# Nanobody substitutions against a YbjN domain-containing protein

Target, a YbjN domain-containing protein from Pseudomonadota: MTAIDMIHSITPDQLTERLQAAGYRVNRTEQGGVVQLLSASQGIGFAVRFGNPATDAGAYLDYCFSCALRIQGELPAGLAEVWNASRRFARLSRQGEFLVLEMDAIVAAGVSPQHLQGQMELWDRLLQEFIAYLRDYSQVMAREQAAATPAPAETADSEA

Starting nanobody, numbered sequentially along the chain: QVQLQESGGGLVQAGGSLRVSCAASGRISDILFMAWFRQAPGKEREFLAAMSSDGTTSYGDSVRGRFTISRDYAKNSVDLQLDGLRPEDTAVYYCAALTSTRDEEYAGLTLYWGQGTQVTVSS

Predicted structure:
């Protein structure tokens, strides 16, 4: 049995090669010294940003998949809060005129290539869930409002 | 890159029907789904119905069975048939389109809104 090589840090070029091997088209951009990888999953565009630098020059200990929704006009209240209260693995936050879905990937302690592949497959699924979430927003809000409303007659703790 | 135009609003008596239409133009091939919302004064915008590019539909609970979403391929429009209208259905009805964008400097989604069409239901 062949030993599995563990990945402890990753460069943008190395991640590009792994994304390409998984079937993604990748466009590398650089703005103000900040590298991003631009890609798409089933027609849904996303980006990868790099996080904490490793001791090896040009390598990183973590990176983040992101999908930014540009908001033109009024965004319904509670979109990010409901997603975050009911979904796992990716967070949704308002960032200026954008609503951004993000999933962090950490390699610092060492991960297998299969772990990276699994993270890519998870991101594909999360993007599809996000599109469905945006489409079905009112039904998700109704379920979350029901779950978040406390039962009446809850007794508060007495304190001196 | 995508422009939405609603039409078909107006005044109708309770129990009546209206058909509102949303025509999309521009880069319509980037649209993932189109949806209808409404907003009454002082209330938050409410989801009514959506249609994905593959024809899949979904409906808000308050309008299930009364409103029907459909597509007109010749007009590149998504229509909402409003049946059994009640005074509480009075609102501005908005069309929205979710699109995917990928270019040299941006990869993500954009949500476009139309200007809205007024529906008024008298008792």
């Amino acid at each position: 049995m062949t030993a599995i090589d563990m990945i402890h840090s990753i460069t943008p070029d190395q991640l590009t090669e792994r994304l390409q091997a998984a079937g993604y088209r990748v466009n590398r951009t650089e703005q103000g010294g900040v590298v991003q990888l631009l890609s798409a999953s089933q027609g849904i565009g996303f980006a990868v940003r790099f996080g904490n630098p490793a001791t090896d020059a040009g390598a990183y200990l973590d990176y983040c998949f992101s999908c930014a929704l540009r908001i033109q006009g009024e965004l319904p209240a509670g979109l990010a809060e409901v997603w975050n209260a009911s979904r796992r693995f990716a967070r949704l936050s308002r960032q200026g005129e954008f609503l951004v879905l993000e999933m962090d990937a950490i390699v610092a302690a060492g991960v297998s290539p299969q772990h990276l592949q699994g993270q890519m497959e998870l991101w594909d699924r999360l993007l599809q869930e996000f599109i469905a979430y945006l489409r079905d927003y009112s039904q998700v809000m109704a379920r979350e409002q029901a779950a978040a409303t406390p039962a009446p007659a809850e007794t508060a703790d007495s304190e001196a | 890159q995508v422009q939405l135009q609603e039409s078909g609003g107006g005044l109708v008596q309770a129990g009546g029907s209206l058909r509102v239409s949303c025509a999309a133009s521009g880069r319509i091939s980037d649209i993932l789904f189109m949806a209808w919302f409404r907003q009454a004064p002082g209330k938050e915008r409410e989801f009514l119905a959506a249609m994905s590019s593959d024809g899949t539909t979904s409906y808000g609970d308050s309008v299930r069975g009364r409103f029907t979403i459909s597509r007109d391929y010749a007009k590149n429009s998504v229509d909402l048939q409003l049946d059994g209208l009640r005074p509480e259905d009075t609102a501005v009805y908005y069309c929205a389109a979710l699109t995917s964008t990928r270019d040299e400097e941006y990869a993500g989604l954009t949500l476009y809104w139309g200007q809205g069409t007024q529906v008024t239901v008298s008792s």

Every complex described here was modeled, and every binding outcome is a prediction drawn from those models rather than a measurement.

## CDR1 and the target helix

The first mutant carried L32F in the binder's CDR1, where leucine had packed against I131 on a target helix. Predicted affinity was essentially unchanged, and the starting design remained the current lead. The phenylalanine kept I131 and reached target G43 and I44, while binder R102 lost its contact with target A40. The gain and loss may have offset each other.

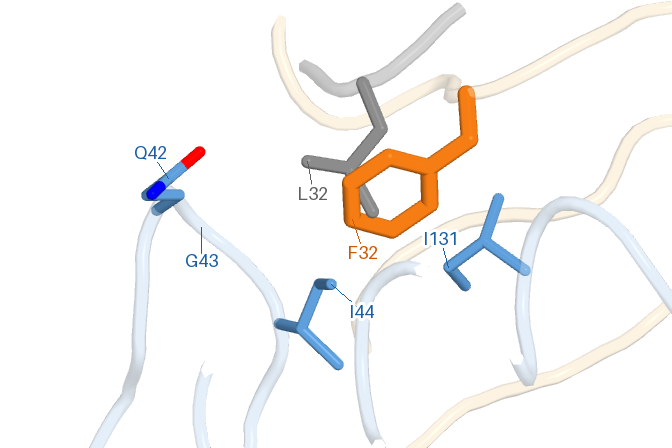
L32F beside target G43, I44 and I131, with the old side chain in gray, the new one in orange and target residues in blue. Dashes in these pictures mark polar contacts in a single prediction; only those that persist from model to model count as bonds in the text.

## CDR3 and the target strands

Y106F removed the hydroxyl from a CDR3 tyrosine that had hydrogen-bonded to the backbone of target A68 and packed against F98. The calculation favored this substitution, and the mutant became the current lead. The ring kept F98 and now packed against A68 and R70 as well. Freed from the geometry of a hydrogen bond, it may have settled more snugly against the strand.

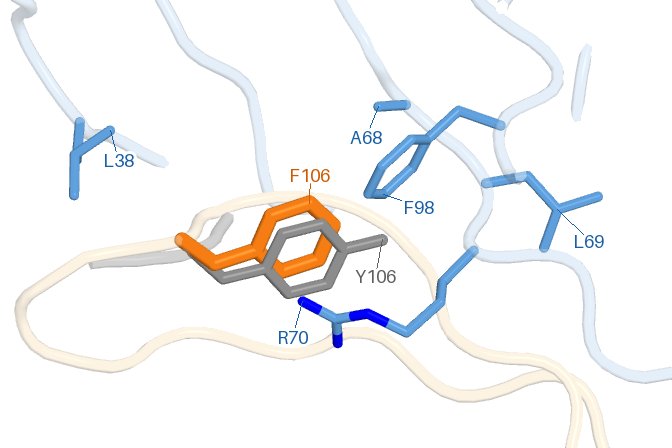
Y106F with target A68, R70 and F98.

The next mutant combined A107R and L109R. Binder A107 had rested on target L38, G45 and F46. L109 had sat among target C67, L69, F130 and I131, with its backbone hydrogen-bonded to those of A68 and R70. Predicted affinity fell sharply, and the mutant could not be placed reliably on the target. Long, charged side chains were probably a poor match for these largely nonpolar sites, although the effect of each arginine could not be separated.

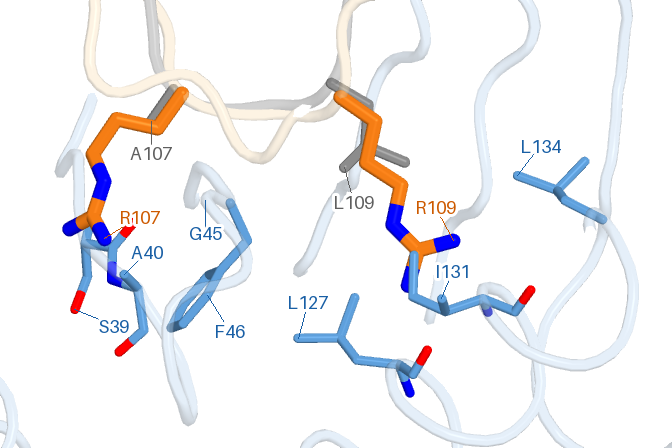
A107R and L109R laid onto the earlier design's pose, near target G45, F46, I131 and L134.

R102Y and G108P were also made together. In the current lead, binder R102 lay against target G45 and close to the like charge of R25, while G108 only grazed target G45, F46 and A68. The pair was strongly disfavored by the calculation. The tyrosine hydrogen-bonded to R25 and packed against it and A40. The proline met A68, R70 and F98, the very residues that binder F106 gave up as it shifted to target L38. This suggested that proline had displaced the ring, but neither substitution was tested alone.

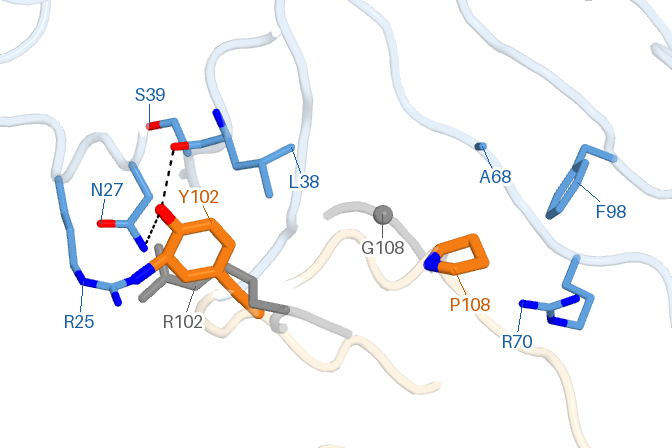
R102Y and G108P with target R25, A68, R70 and F98.

L109F placed an aromatic ring where the binder's leucine had nestled among target C67, L69, F130 and I131. Predicted affinity dropped steeply, and no dependable binding pose emerged. Being hydrophobic was evidently not enough. A wide, rigid ring may have overfilled the pocket and disturbed the neighboring backbone hydrogen bonds.

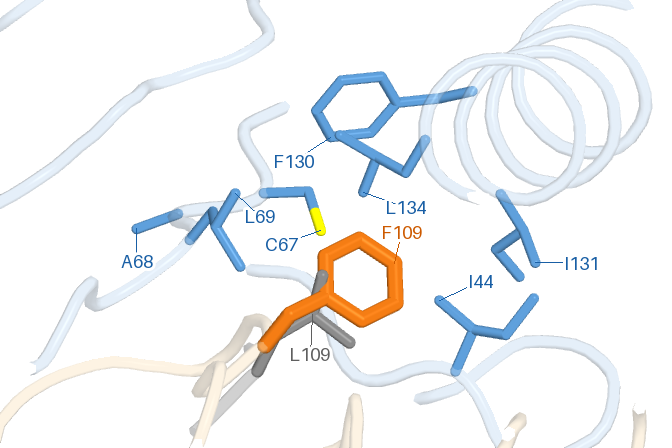
L109F among target C67, L69, F130 and I131.

A107L enlarged the binder alanine that touched target L38, G45 and F46. The calculation showed no clear preference, so the current lead stayed. Leucine kept L38 and G45 but lost F46. Elsewhere, binder L109 reached target I44 and binder L111 gained a backbone hydrogen bond with Q72, while binder F47 left target S138 and binder S100 lost its bond to G45. The interface seemed to absorb the bulk by trading some contacts for others.

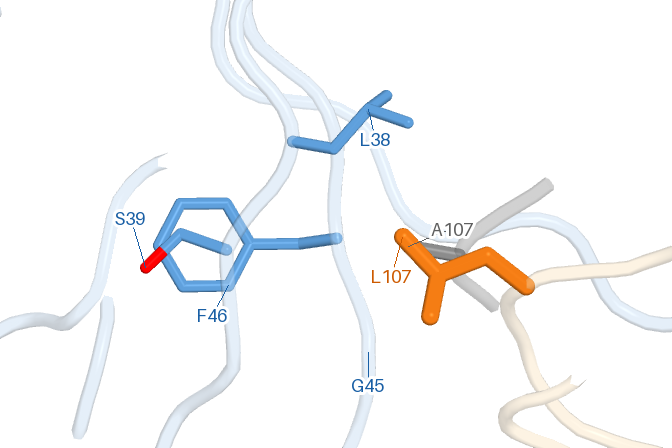
A107L against target L38, G45 and F46.

With T110W, tryptophan replaced a binder threonine that packed against target R70. Predicted affinity fell. The indole still lay against R70 but found no new partner, and binder F106 lost its own contact with that arginine. The large ring may have competed with F106 for the same side chain.

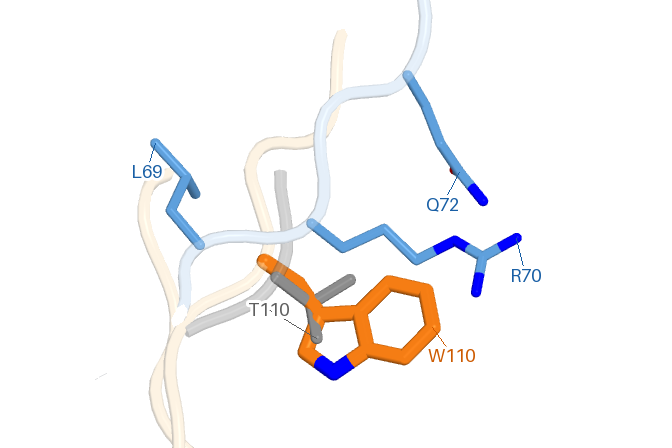
T110W near target L69, R70 and Q72.

L109I exchanged the leucine in the target's C67, L69, F130 and I131 pocket for its isomer. This mutant was disfavored by the calculation. Isoleucine retained the same packing partners and backbone bonds, and binder L32 and F47 even gained contacts with target I44 and R135, respectively. The contacts therefore did not explain the loss. Branching closer to the backbone may have suited the pocket less well, consistent with a site sensitive to shape.

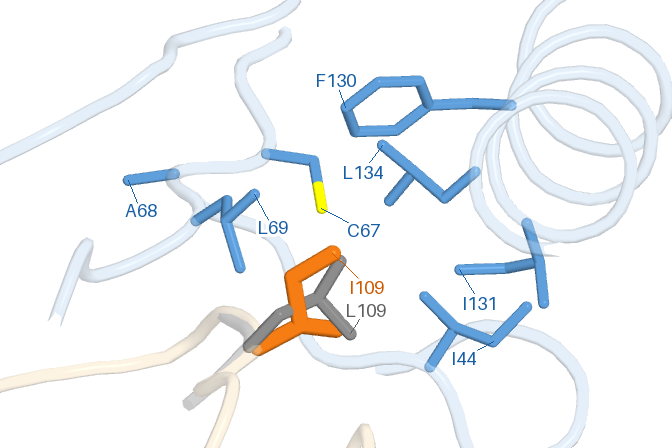
L109I among target C67, L69, F130 and I131.

G108H added a side chain to the binder glycine that skimmed target G45, F46 and A68. A large fall in predicted affinity followed, and the modeled complex had no trustworthy arrangement. Glycine's light contacts had not meant that it was dispensable. The loop probably needed its small size or backbone freedom, which would also fit the earlier proline-containing mutant.

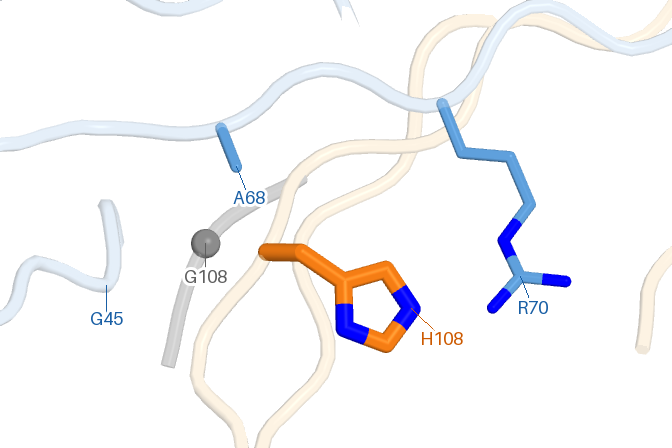
G108H near target G45, A68 and R70.

## CDR3 and the target's R25–Q31 stretch

E105W replaced a binder glutamate that made only glancing contact with target L38. Predicted affinity held about level, and the substitution was not kept. The tryptophan packed against target T29 and Q31, but covering these polar residues apparently offered little net benefit.

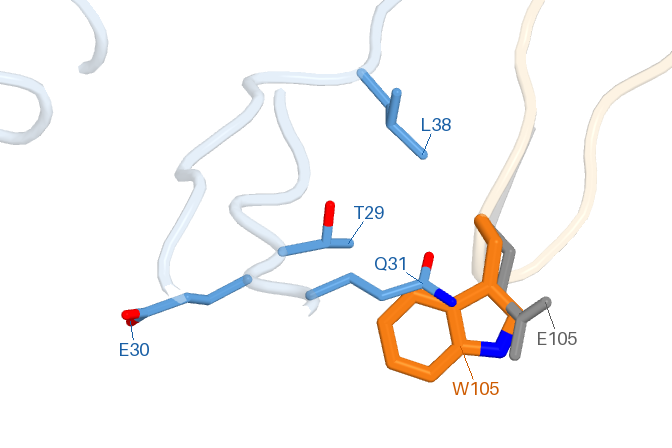
E105W with target T29, Q31 and L38.

R102F was made on its own, replacing the binder arginine that lay on target G45 and near R25. Predicted affinity rose, and this mutant, which also carried Y106F, became the current lead. The ring packed against target R25, N27, L38, S39 and A40. The backbone of binder D103 gained a hydrogen bond to N27, though binder F106 lost touch with A68. Removing charge repulsion and covering the strand surface probably both helped. The result also cast further suspicion on proline in the R102Y and G108P pair, without clearing the tyrosine.

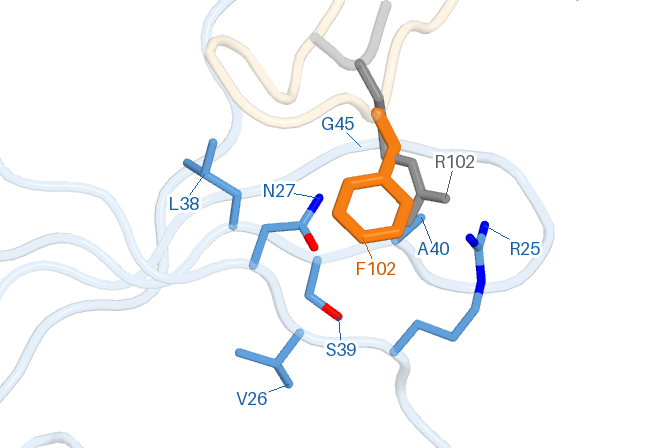
R102F against target R25, N27, L38, S39 and A40.

## CDR2, CDR3 and the helix face

The following mutant paired L98A with F102L, both in CDR3. Binder L98 had packed against target I131, and F102 had covered the patch around target R25 and A40. The calculation disfavored the combination by a wide margin. Alanine made no lasting target contact, leucine held only L38 and S39, and the bond between binder D103 and target N27 disappeared. New backbone hydrogen bonds from binder F47 to target S138 and from binder L111 to target Q72 did not compensate. Reduced packing was a likely cause, but the loss could not be assigned to either position.

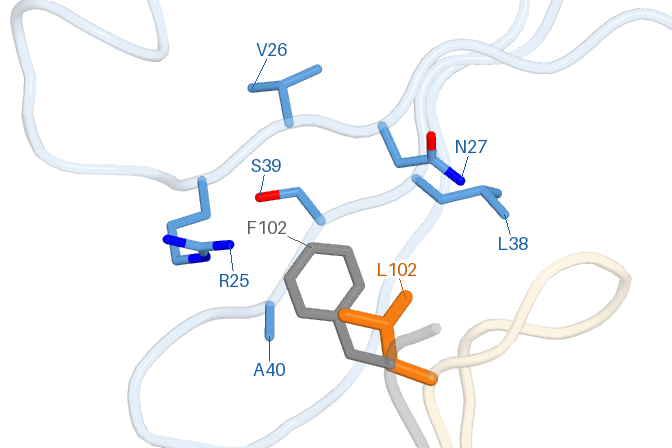
F102L near target R25, N27, L38, S39 and A40.

T56D introduced a negative charge in the binder's CDR2, where threonine had just brushed target R135. Predicted affinity scarcely moved, and the current lead was retained. The aspartate remained at the fringe of R135 and formed no salt bridge. Opposite charges were probably too loosely paired here to matter.

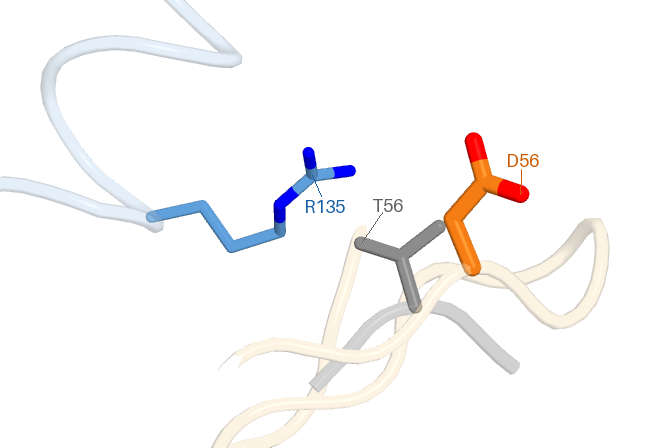
T56D near target R135.

S52A removed a CDR2 hydroxyl. This serine had hydrogen-bonded to target R135 in the starting design but made only marginal contact in the current lead. The calculation was indifferent, and the substitution was not carried forward. Alanine was just as peripheral to R135, suggesting that the hydroxyl had been contributing little by this stage.

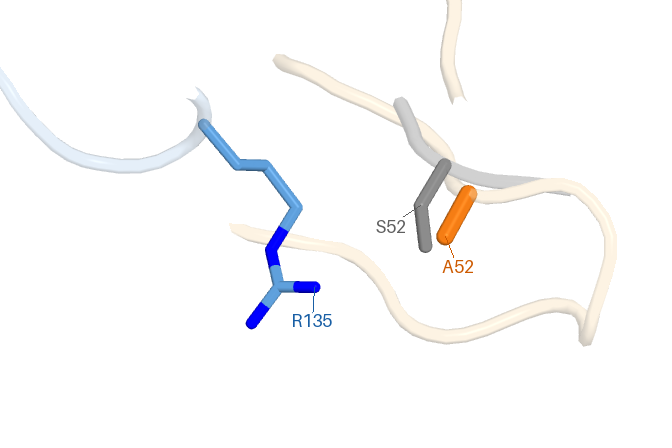
S52A near target R135.

T56I was combined with L98V, changing the binder threonine at the edge of target R135 and the leucine that packed against target I131. Predicted affinity rose, making this mutant the current lead. Isoleucine still only brushed R135, while valine left I131 and lightly touched target L69. Farther away, binder framework residue W113 gained packing against target E74. The direct contacts did not explain the improvement. Valine may have repositioned the base of CDR3, but neither substitution could be credited alone.

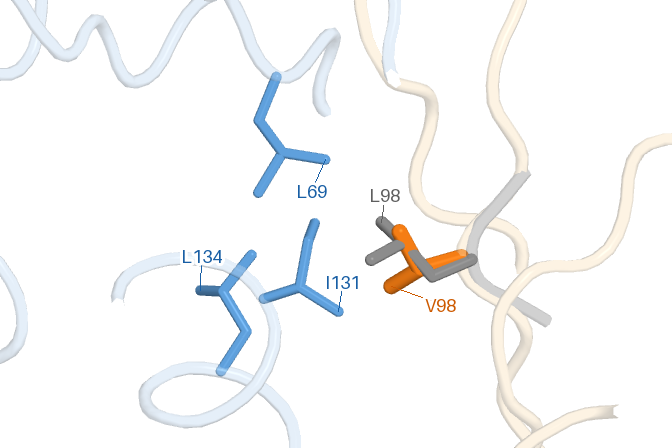
L98V near target L69, I131 and L134.

## The whole interface

The best design overall carried T56I, L98V, R102F and Y106F. The calculation favored it strongly over the starting nanobody, and its interface was modeled with confidence.

Final sequence: QVQLQESGGGLVQAGGSLRVSCAASGRISDILFMAWFRQAPGKEREFLAAMSSDGITSYGDSVRGRFTISRDYAKNSVDLQLDGLRPEDTAVYYCAAVTSTFDEEFAGLTLYWGQGTQVTVSS

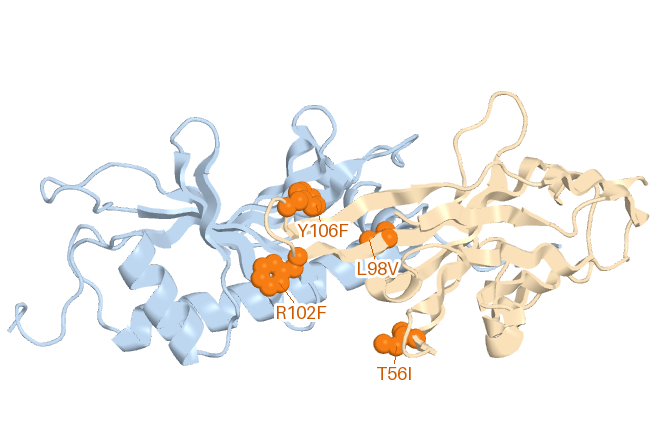
The final complex, with the target in pale blue, the binder in pale orange and the side chains that differ from the start as orange spheres.

## What the target wants from a binder

The predictions favored a CDR3 paired backbone to backbone with the target, through binder L109 and L111 against target A68, R70 and Q72. Leucine at 109 suited the pocket of target C67, L69, F130 and I131 better than isoleucine or phenylalanine. Glycine was preferred at binder position 108 and threonine over tryptophan at 110, while 107 accepted alanine or leucine. Phenylalanine was favored at binder position 102, over the target's R25–A40 patch, and at 106, against target R70 and F98. I56 and V98 were supported only as a pair.

Around this core, binder L32, F33 and F47 packed along the target helix, and binder S58 and Y59 hydrogen-bonded to it. Binder S100 bonded to the backbone of target G43 and G45. In the binder's framework, F37 met target P76, while R45 and W113 engaged target E74. Most of these positions were never varied, so their preferences remained open.

The predictions argued against a positive charge beside target R25, arginines at binder positions 107 and 109 together, added bulk at 108 through 110, and shrinking 98 and 102 at once. Larger rings at binder positions 32 and 105 added contacts but brought no predicted gain.